# Tuning a minibinder against a Pseudomonas cytochrome c

The target was a class I cytochrome c from Pseudomonas.

Target sequence: MGAVMAALLLSGAASAADEMQALLPLCSSCHGAAGVSVAPNFPNLAGQRDVYLRKQLQDFRSGARKDPVMSPVAAGLTDAQIEAAVRYYTGQKP

Starting minibinder: MEIIAEIDFEYKGKKFHIIIFRKDGKLFAEVDGEEFEVYSNSFVFEAEGIEFIIFRSKDPFRYIAIENGKASAYKIKDPSIVEKLKEVLQ

This is the structural model for those sequences.
């Protein structure tokens, strides 16, 4: 009986996890690590629809939506970082 | 441990000395004896009951201070701090 080599399962996954790991402290300081906000004036992100969250981050970045805190945060995000945040928070249970 | 930068950060008359150093291939910020991991485009530290998030933005760095449940964002204008952050944040 052959065994599946564990080494064959390691390629590629670390870079995606590293992307969100780097982004998480920035986002979670206000929105919580699980996407449940630590204060009533910050919206919960957990379980949000991906289309809506992506649009909000893109709109903050472009200036179509303005907020004195979220606008400069989103202005520094690449498309890959927006997608990582969207995937992470829309996967959280509210 | 390799020291990369030292930043004298000021917020509303309060002064914080931030030591950026490399340990085990990762960057850390030490403030008041506590260590906080530094990530590619941001880091967070907490001191005197205030949480600070220093991050890359378009112009090119800003910080958020979270104090008493309120968040405020500020541009980092001090050129000496900006130059040091360019060495630390991507």
């Amino acid at each position: 009986m052959g065994a599946v080599m564990a080494a064959l399962l390691l390629s590629g996954a670390a870079s995606a996890a590293d992307e969100m790991q780097a982004l998480l402290p920035l986002c979670s300081s206000c929105h919580g690590a699980a996407g449940v906000s630590v204060a009533p004036n910050f919206p919960n992100l957990a379980g949000q629809r991906d289309v809506y969250l992506r649009k909000q981050l893109q709109d903050f970045r472009s200036g179509a939506r303005k907020d004195p805190v979220m606008s400069p945060v989103a202005a520094g995000l690449t498309d890959a970082q927006i997608e990582a945040a969207v995937r992470y928070y829309t996967g959280q249970k509210p | 441990m390799e020291i990369i930068a030292e930043i004298d950060f000021e917020y509303k008359g309060k002064k914080f000395h931030i030591i950026i150093f490399r340990k085990d291939g990762k960057l850390f910020a030490e403030v008041d004896g506590e260590e906080f991991e530094v990530y590619s485009n941001s880091f967070v530290f907490e001191a005197e009951g205030i949480e600070f998030i220093i991050f890359r933005s378009k112009d090119p760095f800003r910080y958020i201070a979270i104090e008493n449940g309120k968040a405020s964002a500020y541009k980092i204008k001090d050129p000496s701090i900006v130059e040091k952050l360019k060495e630390v944040l991507q």

All structures and outcomes here were computed rather than measured, with each effect reflecting how a predicted interface was rated.

## Along the target's helix from Ala22 to Ser29

Round 1 tried S42N on the binder's fifth strand, where Ser42 only grazed the target's Ala22 and Leu26. Grafting it onto the starting design improved the predicted grip. Asn42 hydrogen-bonded to the backbone of Ala22 and settled against Leu26, although the binder's Tyr39 lost touch with the target's Gln21. The longer side chain probably reached a backbone partner that serine could not. This variant became the working design.

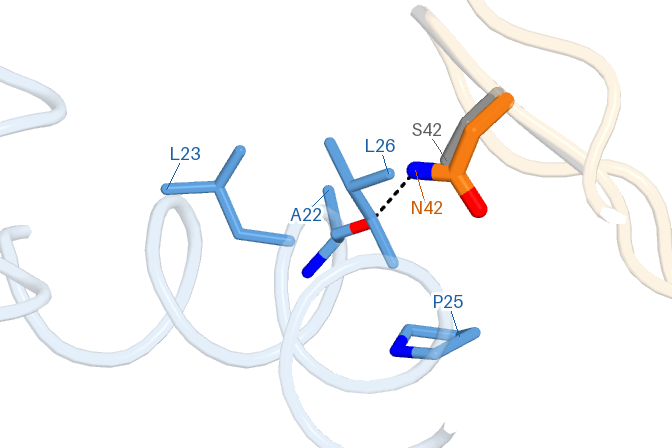
S42N beside target Ala22, Leu23, Pro25 and Leu26, with the old side chain in gray, the new one in orange and target residues in blue. In every panel, a dashed line is a polar contact in that particular model; the text follows the consensus of the predictions, so the two can differ.

Round 2 reversed a charge on strand 6 with E51K. Glu51 had made only glancing contact with the target's Ser29. The modelled interface afterward was plausibly more stable, and the mutation was kept. Lys51 still just brushed Ser29, while the binder's distant Lys58 picked up a contact with the target's Ala75. The local contacts did not explain the gain, though the change in charge may have contributed.

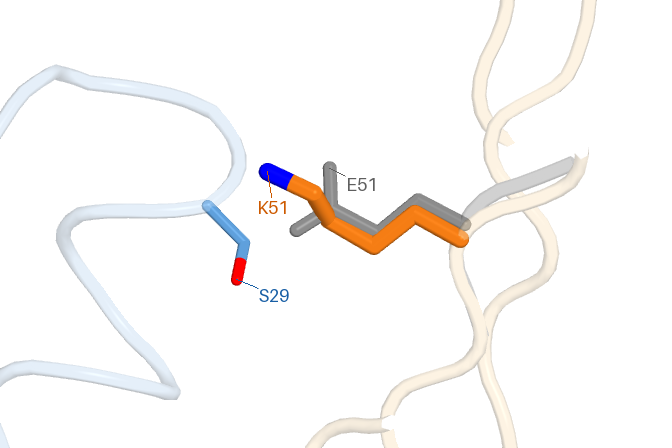
E51K next to the target's Ser29.

Round 3 combined I53D and F55K on the same strand. Ile53 had rested on the target's Leu26 and Ser29, while Phe55 spanned Leu26, Pro72 and Val73. After these mutations, the binder was predicted to bind far more loosely, and both were dropped. No reliable bound arrangement emerged. Burying charges against a greasy patch means stripping away their water, which was the likely problem, but the blame could not be divided between the two.

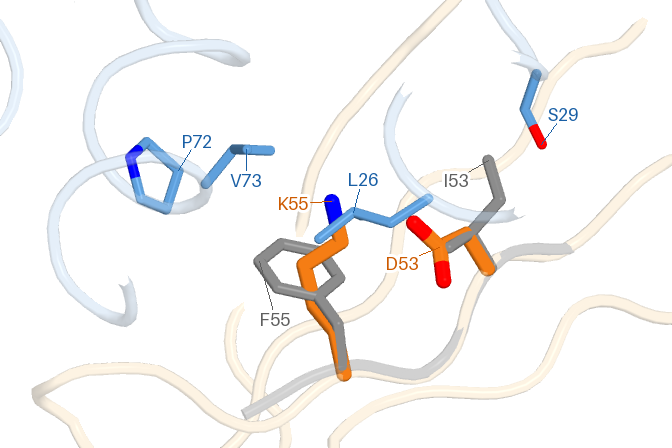
F55K and I53D laid onto the earlier design's pose, with target Leu26, Ser29, Pro72 and Val73.

Round 4 paired N42V with S72Y. The binder's Asn42 held the hydrogen bond to Ala22 and leaned on Leu26, while its Ser72, on strand 8, skimmed the target's Val69. The prediction placed this pair far below the working design. The binder could not be docked with confidence. Valine has no side-chain group for hydrogen bonding and tyrosine is much bulkier than serine, so either could have been responsible.

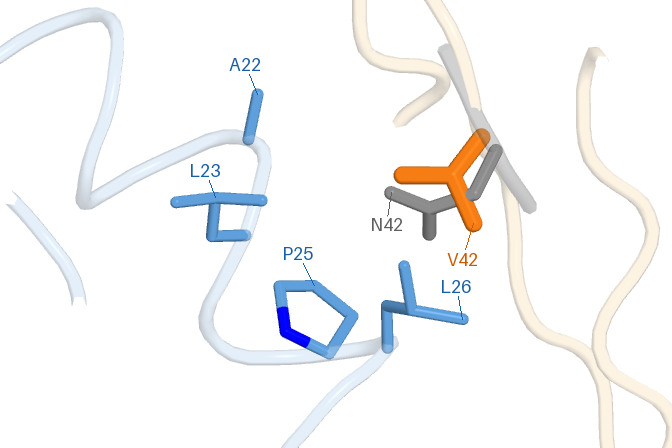
N42V with the target's Ala22, Leu23, Pro25 and Leu26.

Round 5 tested V44E on strand 5, where Val44 sat against the target's Pro25. Predicted affinity went down sharply, so valine stayed. The variant had no dependable pose to inspect. Proline's ring offers a nonpolar surface and no hydrogen-bond donor, so a carboxylate pressed against it would probably have found nothing to replace its lost water.

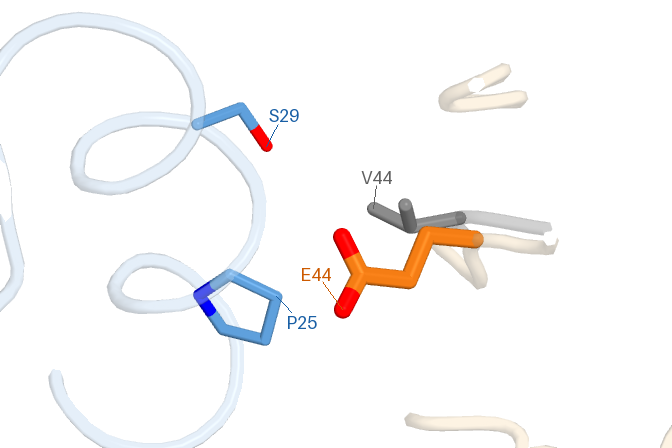
V44E near the target's Pro25 and Ser29.

Round 6 moved to a binder loop with Y39K. Tyr39 had been lying against the target's Ala22 and Pro25. Basically, the mutation pushed predicted binding upward, and it joined the working design. Lys39 kept both contacts, and the binder's Ile66 regained one with the target's Cys30. An aromatic ring was apparently unnecessary here. Lysine's hydrocarbon stem could plausibly cover the same surface while leaving its charged tip in water.

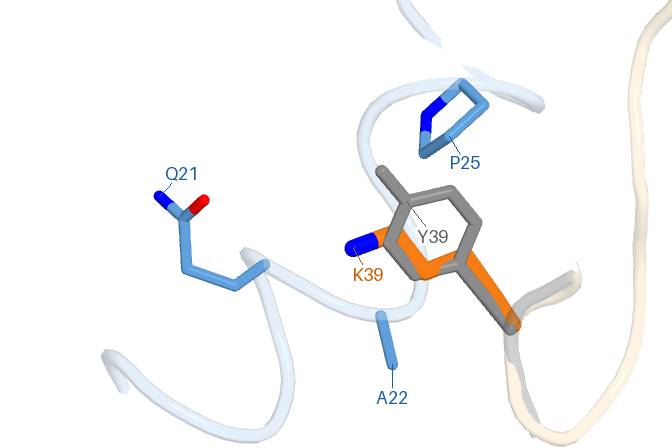
Y39K alongside the target's Gln21, Ala22 and Pro25.

## Around the target's Val69 and Pro72, and outside the interface

Round 7 brought together F55M and R62E. Phe55 bridged the target's Leu26, Pro72 and Val73, and Arg62, on strand 7, lay against Pro72. Adding the pair to the working design greatly loosened its modelled grip, and neither was retained. Met55 still reached Pro72 and Val73 but not Leu26, Glu62 hardly met Pro72, and the binder's Asn42 also came away from Leu26. Thinner packing on both helices may explain the drop, though neither mutation was tested alone.

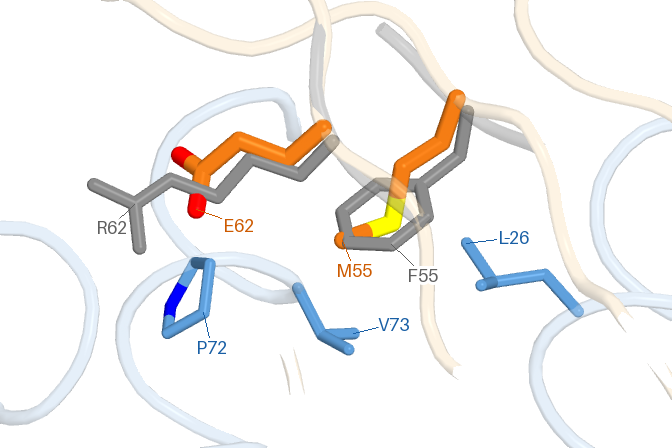
F55M and R62E with the target's Leu26, Pro72 and Val73.

Round 8 made the mutation K86R in the binder's helix, where Lys86 had no lasting contact with the target. The predicted interface was about as stable as before, and lysine was left in place. Arg86 did not engage the target either, as might be expected when one positive residue replaces another away from the binding face.

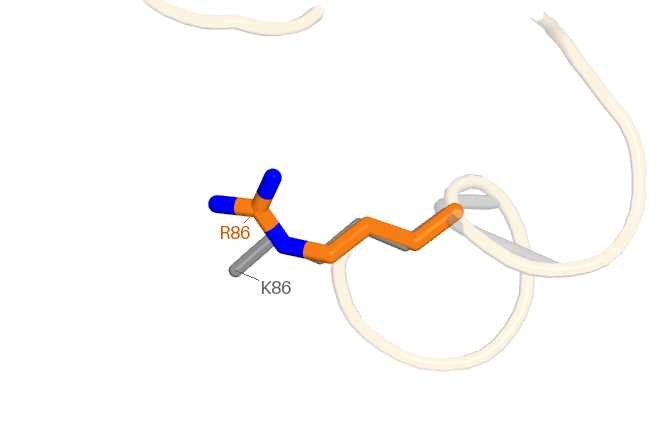
K86R, with no target residue close enough to be drawn.

Round 9 changed two neighbors on strand 8, with S72M and A73V. Ser72 had been just within reach of the target's Val69, and Ala73 nestled against it. Afterward, the binder was expected to bind more loosely, so the pair was set aside. Val73 touched both Val69 and Pro72, but Met72 found no stable partner. Elsewhere, the binder's Ile64 lost the target's Val69 and its Ile66 lost Cys30. The added bulk may have propped the sheet away from the target, gaining one contact at the expense of others.

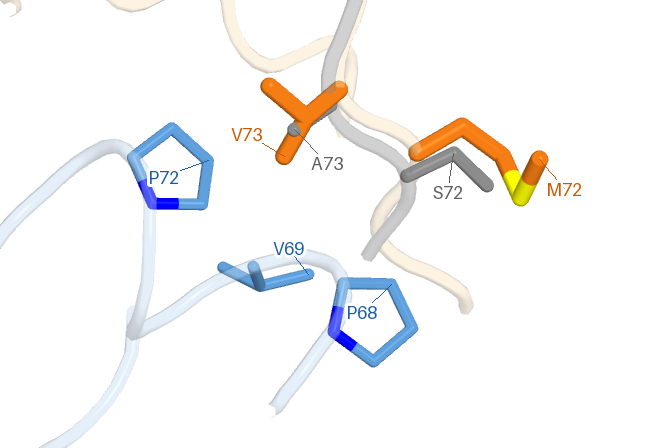
A73V and S72M near the target's Pro68, Val69 and Pro72.

## Across the binder's sheet

Round 10 tried N42F alone, replacing the binder asparagine that bonded to the target's Ala22 and touched Leu26. The computed result fell far below the working design, which kept its asparagine. No convincing complex was predicted. A phenyl ring cannot make that hydrogen bond, and it was probably too large for a site that had accommodated serine and asparagine.

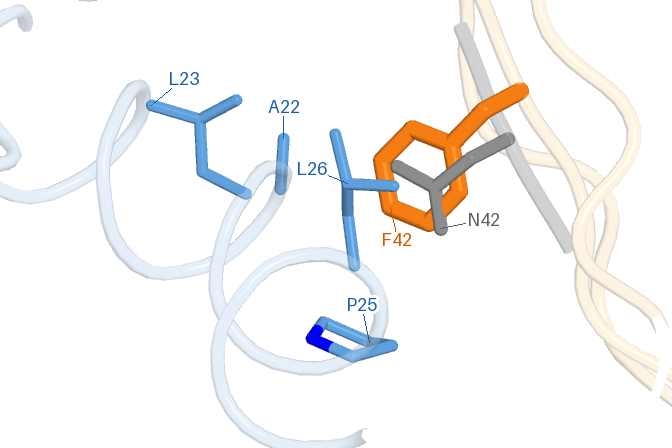
N42F beside the target's Ala22, Leu23, Pro25 and Leu26.

Round 11 combined S57T and A71I. Ser57, in a binder loop, hydrogen-bonded to the backbone of the target's Pro72, and Ala71, on strand 8, sat against the target's Phe42. Predicted affinity dropped steeply, and both mutations were discarded. The binder's placement became uncertain. Threonine retains a hydroxyl, but both replacements add a branch close to the backbone, so crowding at either site was a plausible cause.

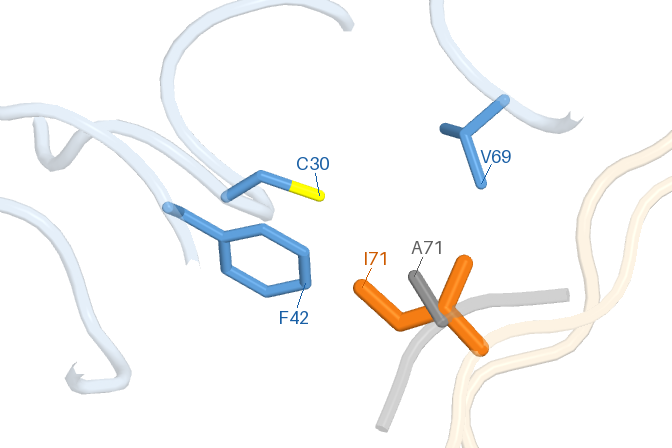
A71I with the target's Cys30, Phe42 and Val69.

Round 12 tested Y74H on strand 8, where Tyr74 made no consistent contact with the target. Basically, this moved predicted binding almost nowhere, and the working design stayed as it was. His74 also stayed clear of the target. Side chains along a strand alternate between faces, so this one probably pointed away from the surface that its neighbor Ala73 touched.

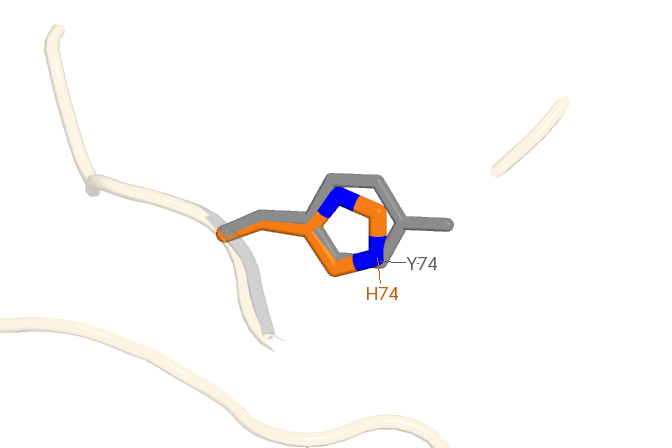
Y74H, with no target residue near enough to show.

Round 13 paired F9L with I53V. Phe9, on the binder's first strand, had no regular partner on the target, while Ile53 touched Leu26 and Ser29. Grafting both onto the working design improved its predicted grip, and both were carried forward. Leu9 remained out of contact, and Val53 kept Leu26 but gave up Ser29. The contacts offered no clear explanation. A smaller nonpolar residue at 53 may have let the sheet sit more comfortably, or Leu9 may have acted through the binder's own fold.

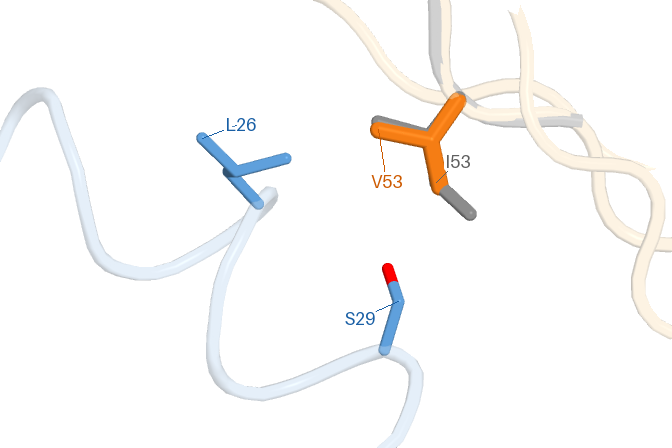
I53V next to the target's Leu26 and Ser29.

## At the target backbone of Ala22 and Pro72

Round 14 tried N42Y, again replacing the binder's Asn42 where it met the target's Ala22 and Leu26. The modelled interface was much less stable, and the mutation was not kept. There was no trustworthy pose. Tyrosine can donate a hydrogen bond, but its hydroxyl sits at the far end of a rigid ring, which likely fitted no better than phenylalanine's.

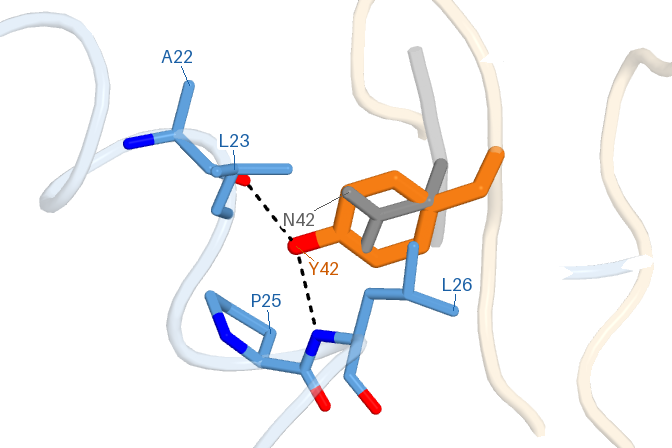
N42Y with the target's Ala22, Leu23, Pro25 and Leu26.

Round 15 tested S57Y. By then the binder's Ser57 was both hydrogen-bonding to the backbone of the target's Pro72 and resting against that residue. After the mutation, the binder was predicted to bind far more loosely, so serine remained. The prediction gave no clear binding position. Such a close approach to the backbone probably left little room for a ring, and tyrosine's hydroxyl would have overshot the original partner.

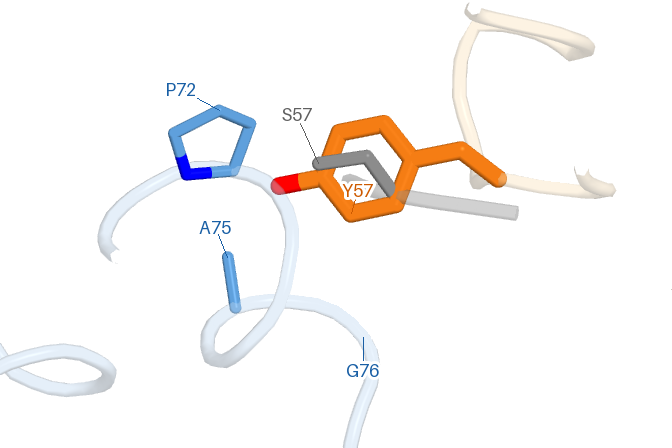
S57Y near the target's Pro72, Ala75 and Gly76.

Round 16 combined N41D and N42L. The binder's Asn41, in a loop, lightly brushed the target's Ala22, Leu23 and Gln81, while Asn42 made its usual contacts with Ala22 and Leu26. The prediction put the pair far beneath the working design, and it was dropped. No pose could be assigned with confidence. Leucine roughly matches asparagine's shape without its polarity, which hinted that the amide mattered, but the new negative charge at 41 could also have contributed.

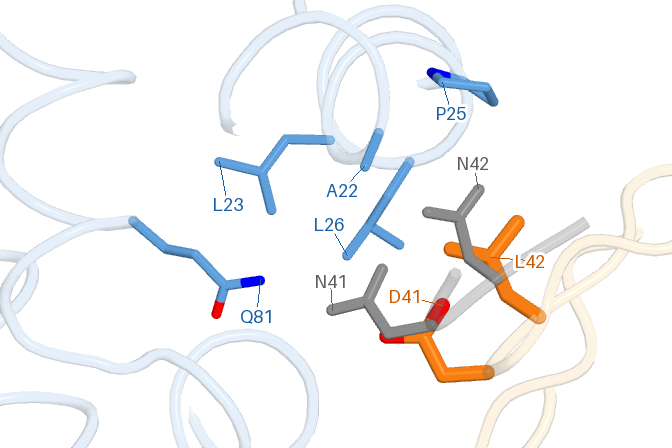
N42L and N41D with the target's Ala22, Leu23, Pro25, Leu26 and Gln81.

Round 17 made N42M alone, exchanging the amide that bonded to the target's Ala22 and lay against Leu26 for a flexible, nonpolar chain. Predicted affinity went down heavily, and asparagine was retained. This variant also lacked a credible bound structure. Losing the hydrogen bond was probably only part of the reason, since the original serine had managed without it. The site seemed to require something both compact and polar.

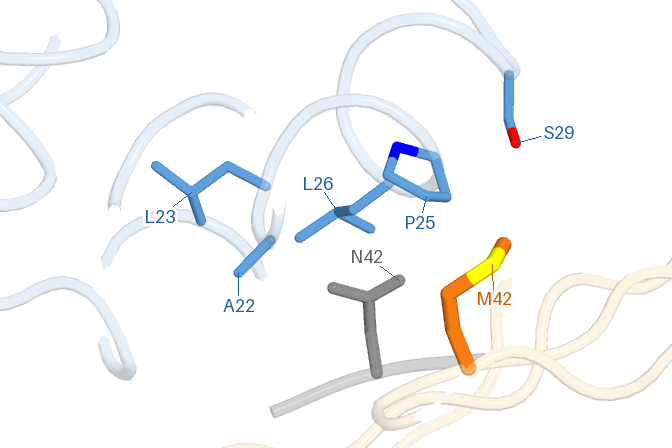
N42M among the target's Ala22, Leu23, Pro25, Leu26 and Ser29.

## What this target wants from a binder

The best design overall came from round 13 and carried F9L, Y39K, S42N, E51K and I53V. Its predicted binding was far better than that of the starting design, and its interface was modelled with confidence.

Final minibinder: MEIIAEIDLEYKGKKFHIIIFRKDGKLFAEVDGEEFEVKSNNFVFEAEGIKFVIFRSKDPFRYIAIENGKASAYKIKDPSIVEKLKEVLQ

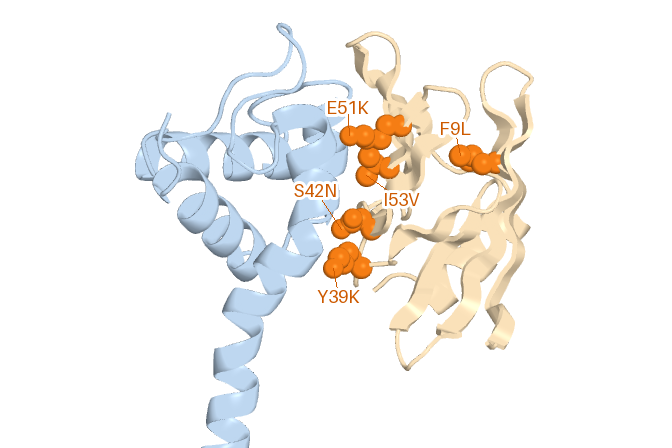
The whole final complex, with the target in pale blue, the binder in pale orange and side chains that differ from the start as orange spheres.

The predictions favored a nonpolar center on the binder's sheet. Val44 covered the target's Pro25, Val53 met Leu26, and Phe55 bridged Leu26, Pro72 and Val73. Beside them, Ile64 and Ala73 rested on the target's Val69, Ile66 on Ser29 and Cys30, and Ala71 on the target's Phe42. Every variant that put a charge at binder position 44, 53 or 55 fared far worse, although only V44E was tested alone.

They also favored two compact polar residues bonded to the target's backbone: Asn42 to Ala22, and Ser57 to Pro72. Around the edges, long, positively charged side chains suited the models, with Lys39 on the target's Ala22 and Pro25, Lys51 on Ser29, Lys58 on Ala75 and Arg62 on Pro72. Their contacts were packing rather than salt bridges, so the role of the charge itself remained uncertain.

On these predictions, a binder should avoid aromatic or nonpolar replacements at position 42, a large ring at 57 and charges in the nonpolar center. Extra bulk at 71 to 73 also looked unfavorable, though that evidence came only from paired mutations. The substitutions at 74 and 86, away from the target, made little predicted difference.